# Mutating a minibinder against a WxL domain protein

The surface this binder covers is mostly β-strand, bordered by loops. It belongs to a WxL domain-containing protein from Bacillota, and the binder is a 75-residue miniprotein with a short strand and several helices. All structures and binding changes here come from computer predictions, not laboratory measurements.

Target sequence: MALGNPVVTWYNNTNTTNVTNWNLGVVDADNDPTLTETQFVIWNNRGGNVAVKSMEQCTITTKDSAGGLNLPLVKETWVQARCDSMGETMFDSTTLIGATFDATGGNWKPKEHVIRAEDSAVGTGVIAGNINTGTLTTIADKQNFSKVTLRMKIPPSATAGNVDFLVRVYYTIL

Starting binder: MSKLELLPGDEYVPLPPALAEQIEREARENGDPVPIQALNLPPGLAAMSPEEKDEFYRRVLENWRREQAARRAAR

Co-folded model of the target and the binder:
């Protein structure tokens, strides 16, 4: 039997709560345009007792709710992502995610940030699918999760209203 | 207006099996990544009419195909 596909789950920074969204609530762009940083633990096969395929070429970005790029949050890169598991500690122009305009083709294209598992031995862009305890503590756990911190900065000119968006981890399987 | 509501998506809802199988099949045939494992869906998906759901999933598939074609062209 071939290995199953990756099983991707997101957990809060203490690895205690499975999360399905990044809820930022109501934000006052004029008075507090910078939101707090939020760290997530992104797992493949958390606590699994059967191995699955590795996630390869992993990146993180934002999308509109239908997986496209048609949203100011995306096109204006309101969100930044750093991969704490890669030893990144700062946000700068390289951590902006969402979309960028490709002047050559006249089209928007994804702007993504590379992530990888806590254990660097898996290699760049890899989150393994090993059997693991799901507790962050063992070597196998560290091959199967990535810690990533997100930050949002809403521009002062943002239009009031509801903003639905996705945070997407993109990957391949071999 | 200076205030925004950044509403969370609802609970993760997997794609319909037929659509997920189609995406996986196309990815395999083209050597593309398998992209859809942590998709947040908009609030109110369950309340959409069948026609609205069909259109939403059509947009999801079209966005995925466009992105994969662009990635292939850049390789």

At the outset, the binder's strand pairs with the target around G25–V27 and G161–V163. A binder loop crosses the target's Y170–I173, and the third helix rests near the target's A66. Each mutant is built from the current lead, the best design so far, and compared with it.

## L41->F and V60->F

How do L41->F and V60->F look for binding?

Prediction: Poor; binding deteriorates. Binder L41 only grazes the target's L166, while V60 rests on the target's A66. Two aromatic rings may be too bulky here, but the mutant has no reliable pose to confirm that.

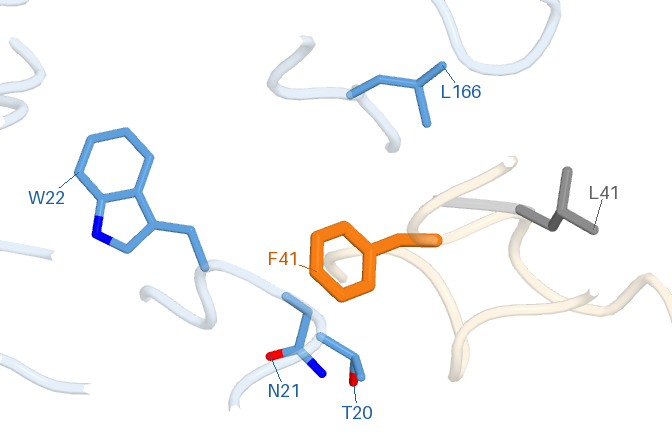
L41->F overlaid on the earlier pose near target T20, N21, W22 and L166, with the old side chain gray, the new one orange and target residues blue. Only one of the repeated predictions is pictured each time, with dashes for its possible hydrogen bonds; the text counts only contacts that most of the models share.

## L6->K and E67->A

Is the L6->K, E67->A mutant a stronger binder than the current lead?

Prediction: No, far weaker. Lysine brings a charge where L6 nestles against the target's hydrophobic L24, M152, I154 and V163. Alanine cannot keep E67's salt bridge to target K63. Either could hurt, and the mutant's pose is too uncertain to say which.

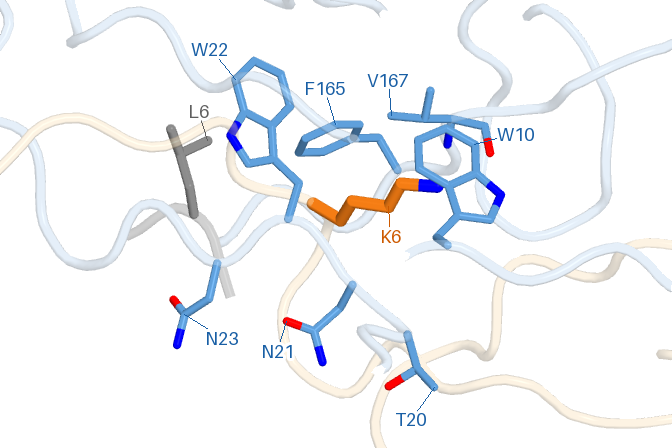
L6->K overlaid on the earlier pose, with target W10, W22, F165 and V167.

## L4->H, V34->F, R59->S and Q68->W

Does binding get better or worse with L4->H, V34->F, R59->S and Q68->W?

Prediction: Worse, most likely. All four original residues touch the target: L4 at W78, I154 and A160, V34 at I173, R59 at A66 and Q68 at Y170. Polar histidine may suit the first, greasy site poorly, but no dependable pose emerges. The starting design remains the lead.

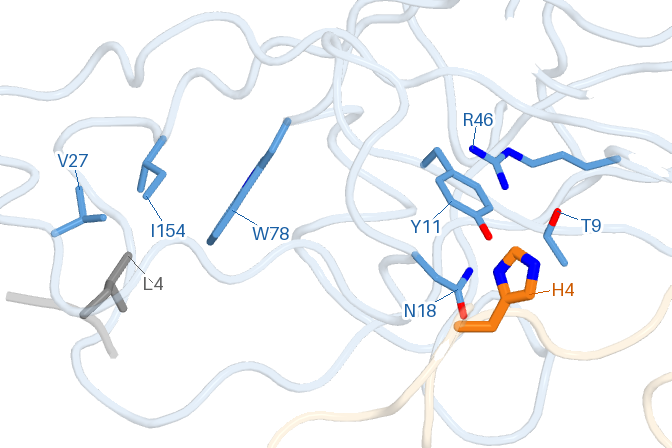
L4->H overlaid on the earlier pose, with target V27, W78 and I154.

## P33->Q

How does P33->Q look for binding?

Prediction: Very promising; binding improves greatly. Proline rests on the target's T172, whereas glutamine hydrogen-bonds to target E112 and lies against Y170. Binder V34 also gains a backbone bond with target Y171. A polar side chain and a freer backbone probably seat the loop better, outweighing the loss of binder R71's salt bridge and Q68's hydrogen bond. This becomes the lead.

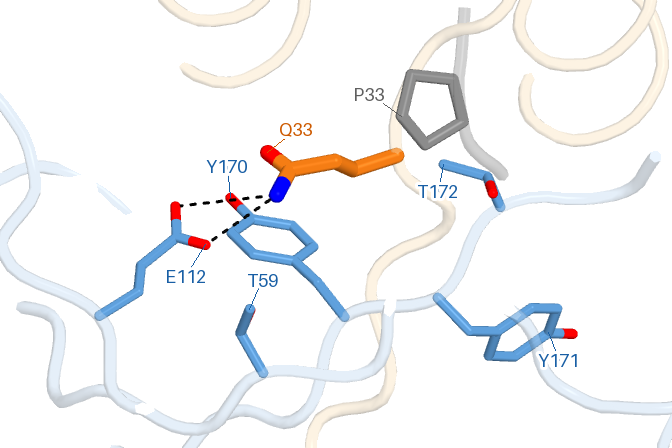
P33->Q with target E112, Y170, Y171 and T172.

## P8->K

Does P8->K make a stronger binder than the current lead?

Prediction: No, weaker. Proline sits against the target's N21 and N23, but lysine only brushes N23. Binder N40 also loses its backbone bond with target T20. In this pose, the compact ring seems to fit better.

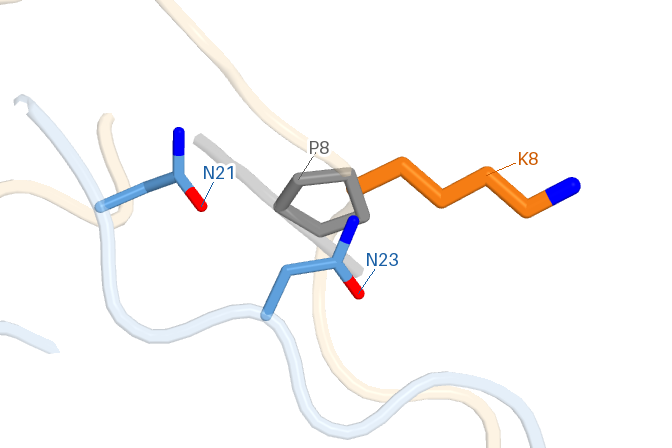
P8->K with target N21 and N23.

## K3->M and Y12->L

Which way does binding move with K3->M and Y12->L?

Prediction: Most likely neither way. Methionine gives up K3's salt bridge with target D28 but still lies against it, and leucine takes over tyrosine's contact with target T20. Neither the charge nor the ring appears essential here. The P33->Q design stays ahead.

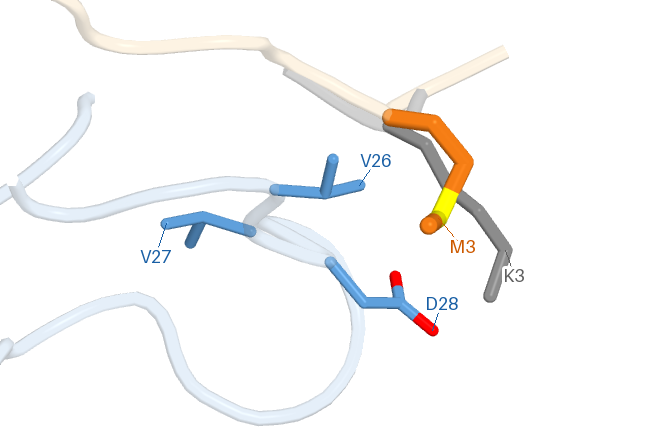
K3->M with target V26, V27 and D28.

## G9->S and N63->T

How do G9->S and N63->T look for binding?

Prediction: Poor; binding declines. Serine, like glycine, makes little contact. Threonine keeps N63's contact with target G67 but loses G68 and the hydrogen bond to the A66 backbone, perhaps for lack of reach. Binder Q33 also lets go of target E112, so the cause is hard to isolate.

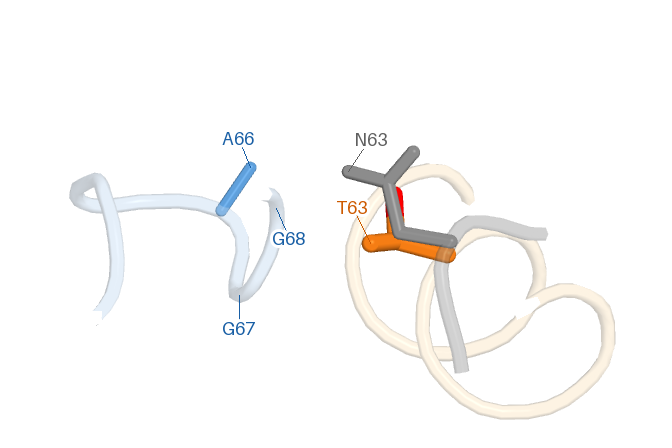
N63->T with target A66, G67 and G68.

## E5->I and E11->F

Is the E5->I, E11->F mutant a stronger binder than the current lead?

Prediction: Yes, stronger. E11 hardly reaches the target, but phenylalanine settles among target W10, V19, T20, N21, W22, F40 and V167, a largely aromatic and aliphatic pocket. Isoleucine trades E5's contacts with target V26 and N162 for A29, I154 and V163.

The pose shifts too. I5 takes over binder L4's backbone pairing with target V27, suggesting that the strand slides by one residue. Both new side chains find hydrophobic partners, so neither gets sole credit, and both carry forward.

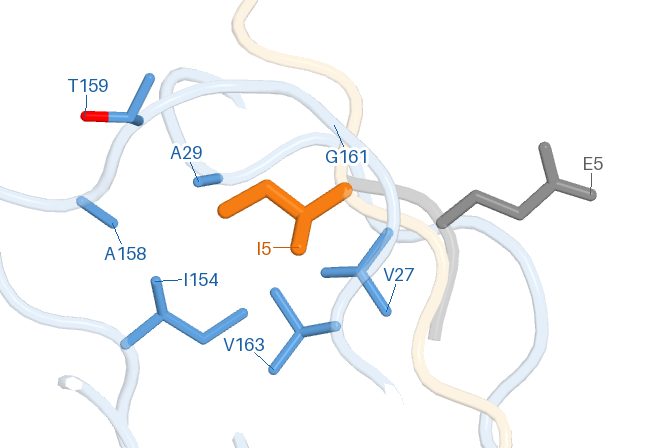
E5->I with target V27, A29, I154 and V163.

## P8->Q, D10->L, F11->N and D32->N

Is binding better or worse with P8->Q, D10->L, F11->N and D32->N?

Prediction: Much worse, most likely. Q8 adds backbone bonds to target V163 and F165, L10 keeps the existing backbone pairing, and N32 has no lasting contact. N11 loses phenylalanine's packing against target W22, F40 and V167. Underfilling that pocket is a plausible cause, though binder Q33's bond to target E112 also disappears.

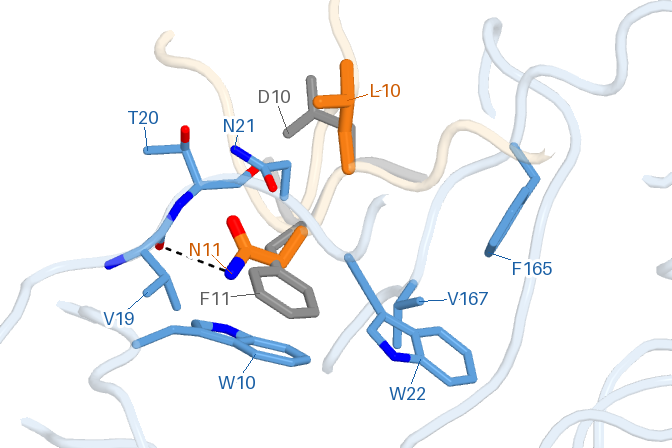
F11->N and D10->L with target W10, W22, F165 and V167.

## Y12->D

How does Y12->D look for binding?

Prediction: Poor; binding weakens. In this lead, tyrosine hydrogen-bonds to the target's W10 backbone and leans on T20. Aspartate gives up both and only skims target V167 and R168, apparently gaining nothing in exchange.

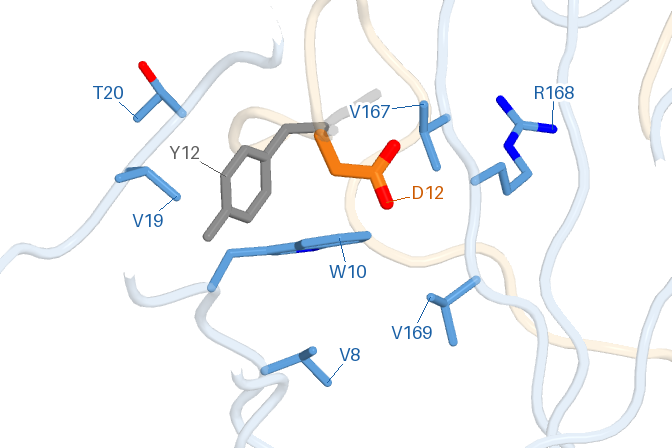
Y12->D with target W10, T20, V167 and R168.

## R28->N and P35->S

Do R28->N and P35->S make a stronger binder than the current lead?

Prediction: No, far weaker. Binder R28 has little contact to lose. P35, however, sits on the target's R168 and Y170, while serine only grazes Y171 and T172. Binder Q33 also leaves target E112 and Y170, hinting that the proline holds this loop in place.

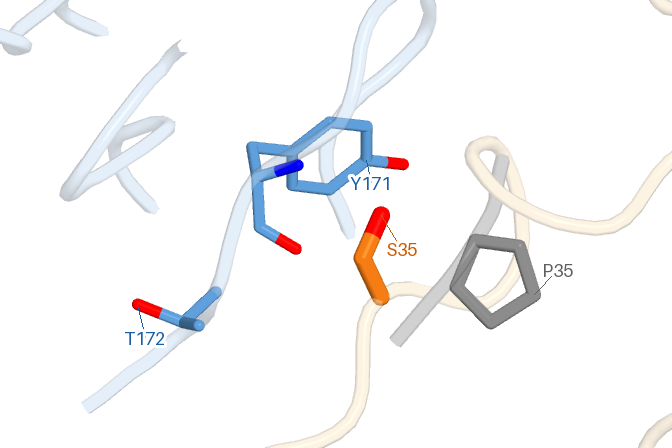
P35->S with target Y171 and T172, the old binder overlaid on the new pose.

## P8->K, Y12->E, E24->S and Q68->P

What happens to binding with P8->K, Y12->E, E24->S and Q68->P?

Prediction: It most likely gets much worse. K8 gains backbone bonds and E12 forms a salt bridge with target R168. But S24 loses the hydrogen bond to target N5, and proline at 68 may disrupt the binder's third helix. The pose shifts, and binder Q33 loses target E112 and Y170. The E5->I, E11->F design keeps the lead.

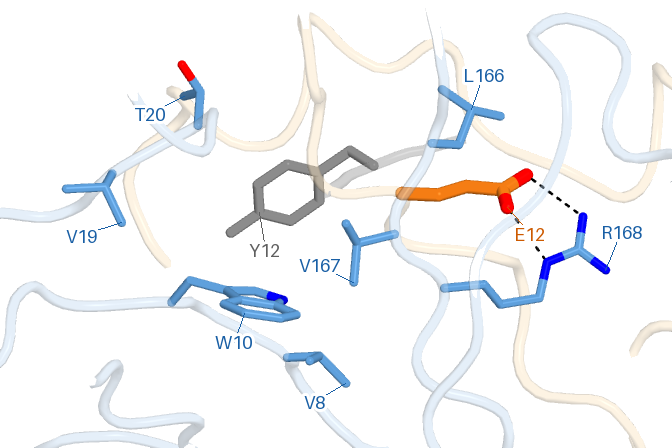
Y12->E with target L166, V167 and R168.

## L6->A, P8->K, V34->I and I36->G

How do L6->A, P8->K, V34->I and I36->G look for binding?

Prediction: Promising; binding improves. A6 sheds contacts with target G25 and V26 but keeps its backbone bonds, and I34 preserves valine's contacts. G36 exchanges side-chain packing for a backbone bond with target V169.

K8 touches target N21 and N23 and pairs with V163 and F165. Unlike proline, lysine has a backbone NH to donate, which may matter now that the strand has shifted. Extra backbone pairing could explain the gain, though no mutation is isolated. All four join the lead.

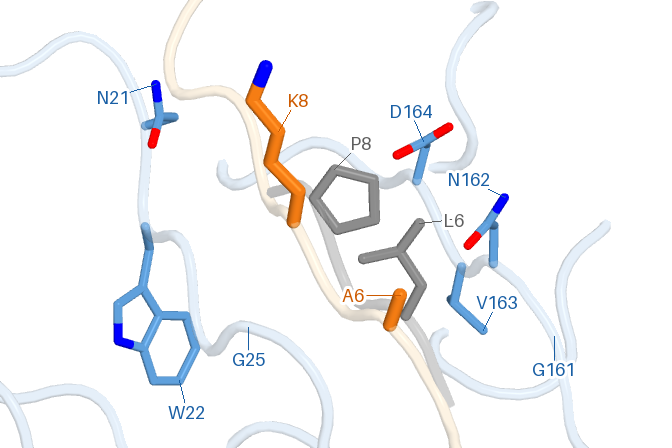
L6->A and P8->K with target N21, G25, N162 and V163.

## Y12->D on the updated lead

Is the Y12->D mutant a stronger binder than this lead?

Prediction: Yes, stronger. Tyrosine now only rests on target T20, without its earlier hydrogen bond, and this time aspartate forms a salt bridge with target R168. With less to lose and a charged partner in reach, the same mutation appears to pay off. D12 is kept.

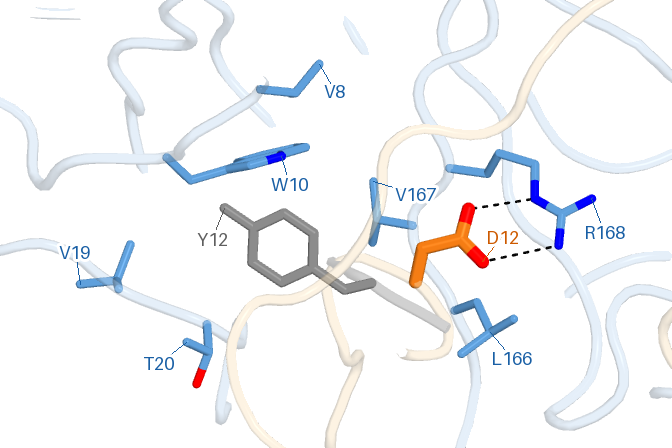
Y12->D with target T20, L166, V167 and R168.

## P35->E

Does binding get better or worse with P35->E?

Prediction: Much worse, most likely. Glutamate loses proline's packing on target R168 and Y170 and forms no salt bridge with the arginine. Binder Q33 again loses target E112 and Y170, which suggests that the loop has slipped.

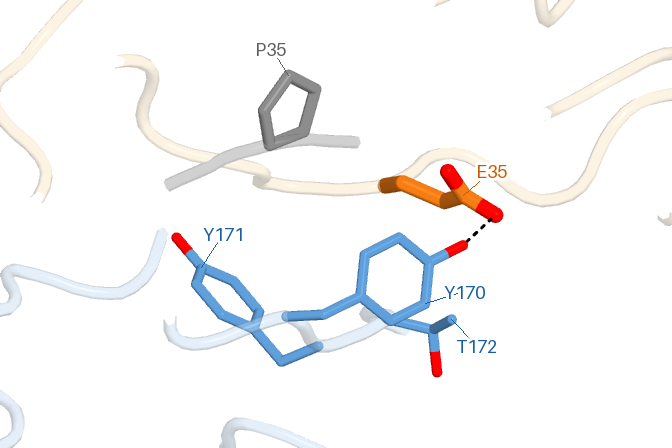
P35->E with target Y170, Y171 and T172, the old binder overlaid on the new pose.

## P35->L

How does P35->L look for binding?

Prediction: Very poor; binding drops sharply. Leucine only brushes the target's R168, Y170 and Y171, and binder Q33 loses the same two partners. Since a hydrophobic replacement also fails, proline's shape and rigidity are probably what count.

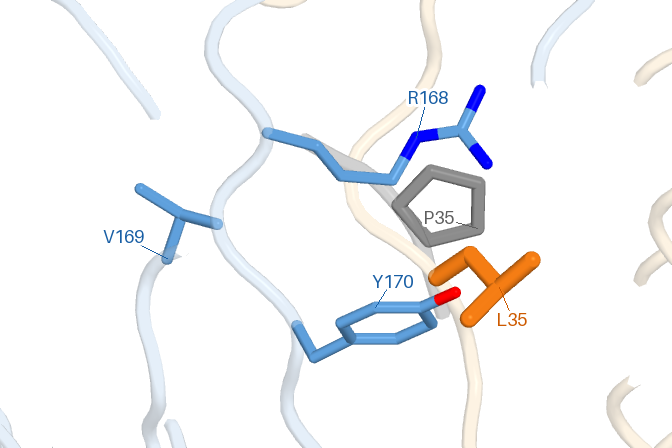
P35->L with target R168, V169 and Y170.

## K8->Q and V13->P

Do K8->Q and V13->P make a stronger binder than the current lead?

Prediction: No, about equivalent. Glutamine loses contact with target N21 and N23 but keeps the backbone bonds to V163 and F165, while P13 loosens valine's contact with target L166. At position 8, the backbone seems to matter more than the side chain. The lead is unchanged.

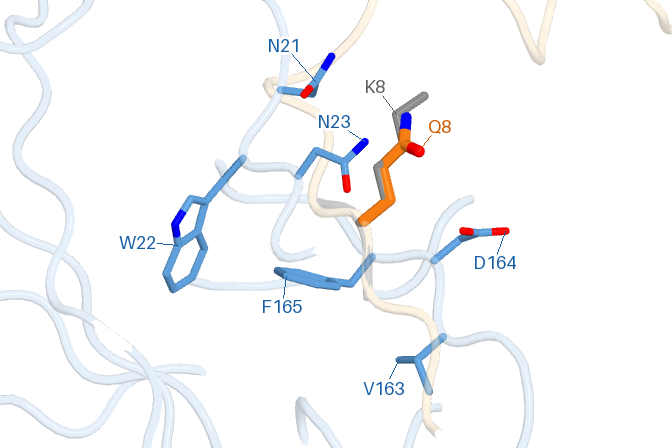
K8->Q with target N21, N23, V163 and F165.

## S2->N

Which way does binding move with S2->N?

Prediction: Most likely neither way. Serine hydrogen-bonds to target D28, whereas asparagine only skims D28 and D30. This bond near the chain's end apparently adds little, and the lead keeps S2.

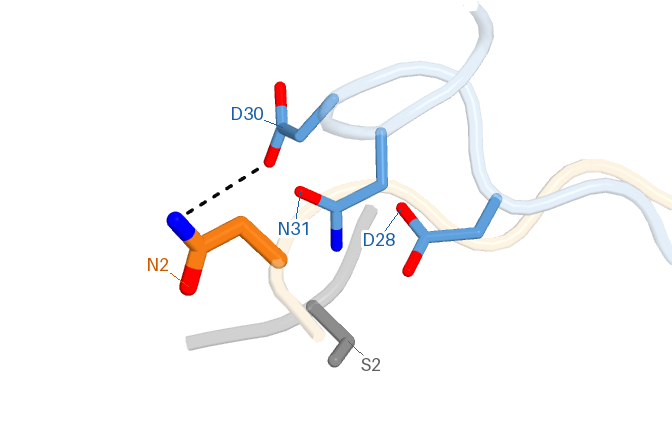
S2->N with target D28, D30 and N31.

## What this target wants from a binder

The best design carries E5->I, L6->A, P8->K, E11->F, Y12->D, P33->Q, V34->I and I36->G. It is predicted to bind far better than the start, with a confidently modelled interface.

Final binder: MSKLIALKGDFDVPLPPALAEQIEREARENGDQIPGQALNLPPGLAAMSPEEKDEFYRRVLENWRREQAARRAAR

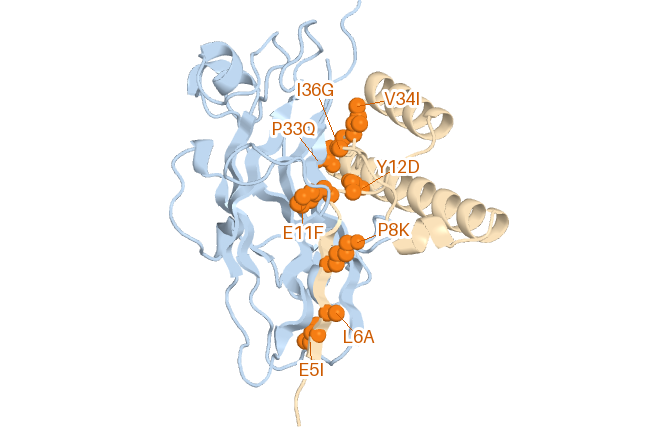
The final complex, with the target pale blue, the binder pale orange and side chains that differ from the start as orange spheres.

The predictions favor a binder strand that pairs along its backbone with the target's W22–V27 on one side and G161–V167 on the other. Hydrophobic I5 and L7 cover the patch around target V163, and aromatic F11 fills the pocket formed by target W10, W22 and F40. In this arrangement, position 8 accepts lysine or glutamine, and aspartate helps at 12 when it can reach target R168.

The binder's loop is the other anchor. The predictions favor glutamine at 33 to bond with target E112, backbone pairing at 34 and 36, and proline at 35 against target R168 and Y170. On the third helix, the design retains N63's bond to the target's A66 backbone and E67's salt bridge with target K63, though neither is tested alone.

Above all, the predictions argue against replacing P35 or dislodging Q33. With less certainty, they also disfavor charged or polar residues at the strand's hydrophobic contacts, and proline within the third helix.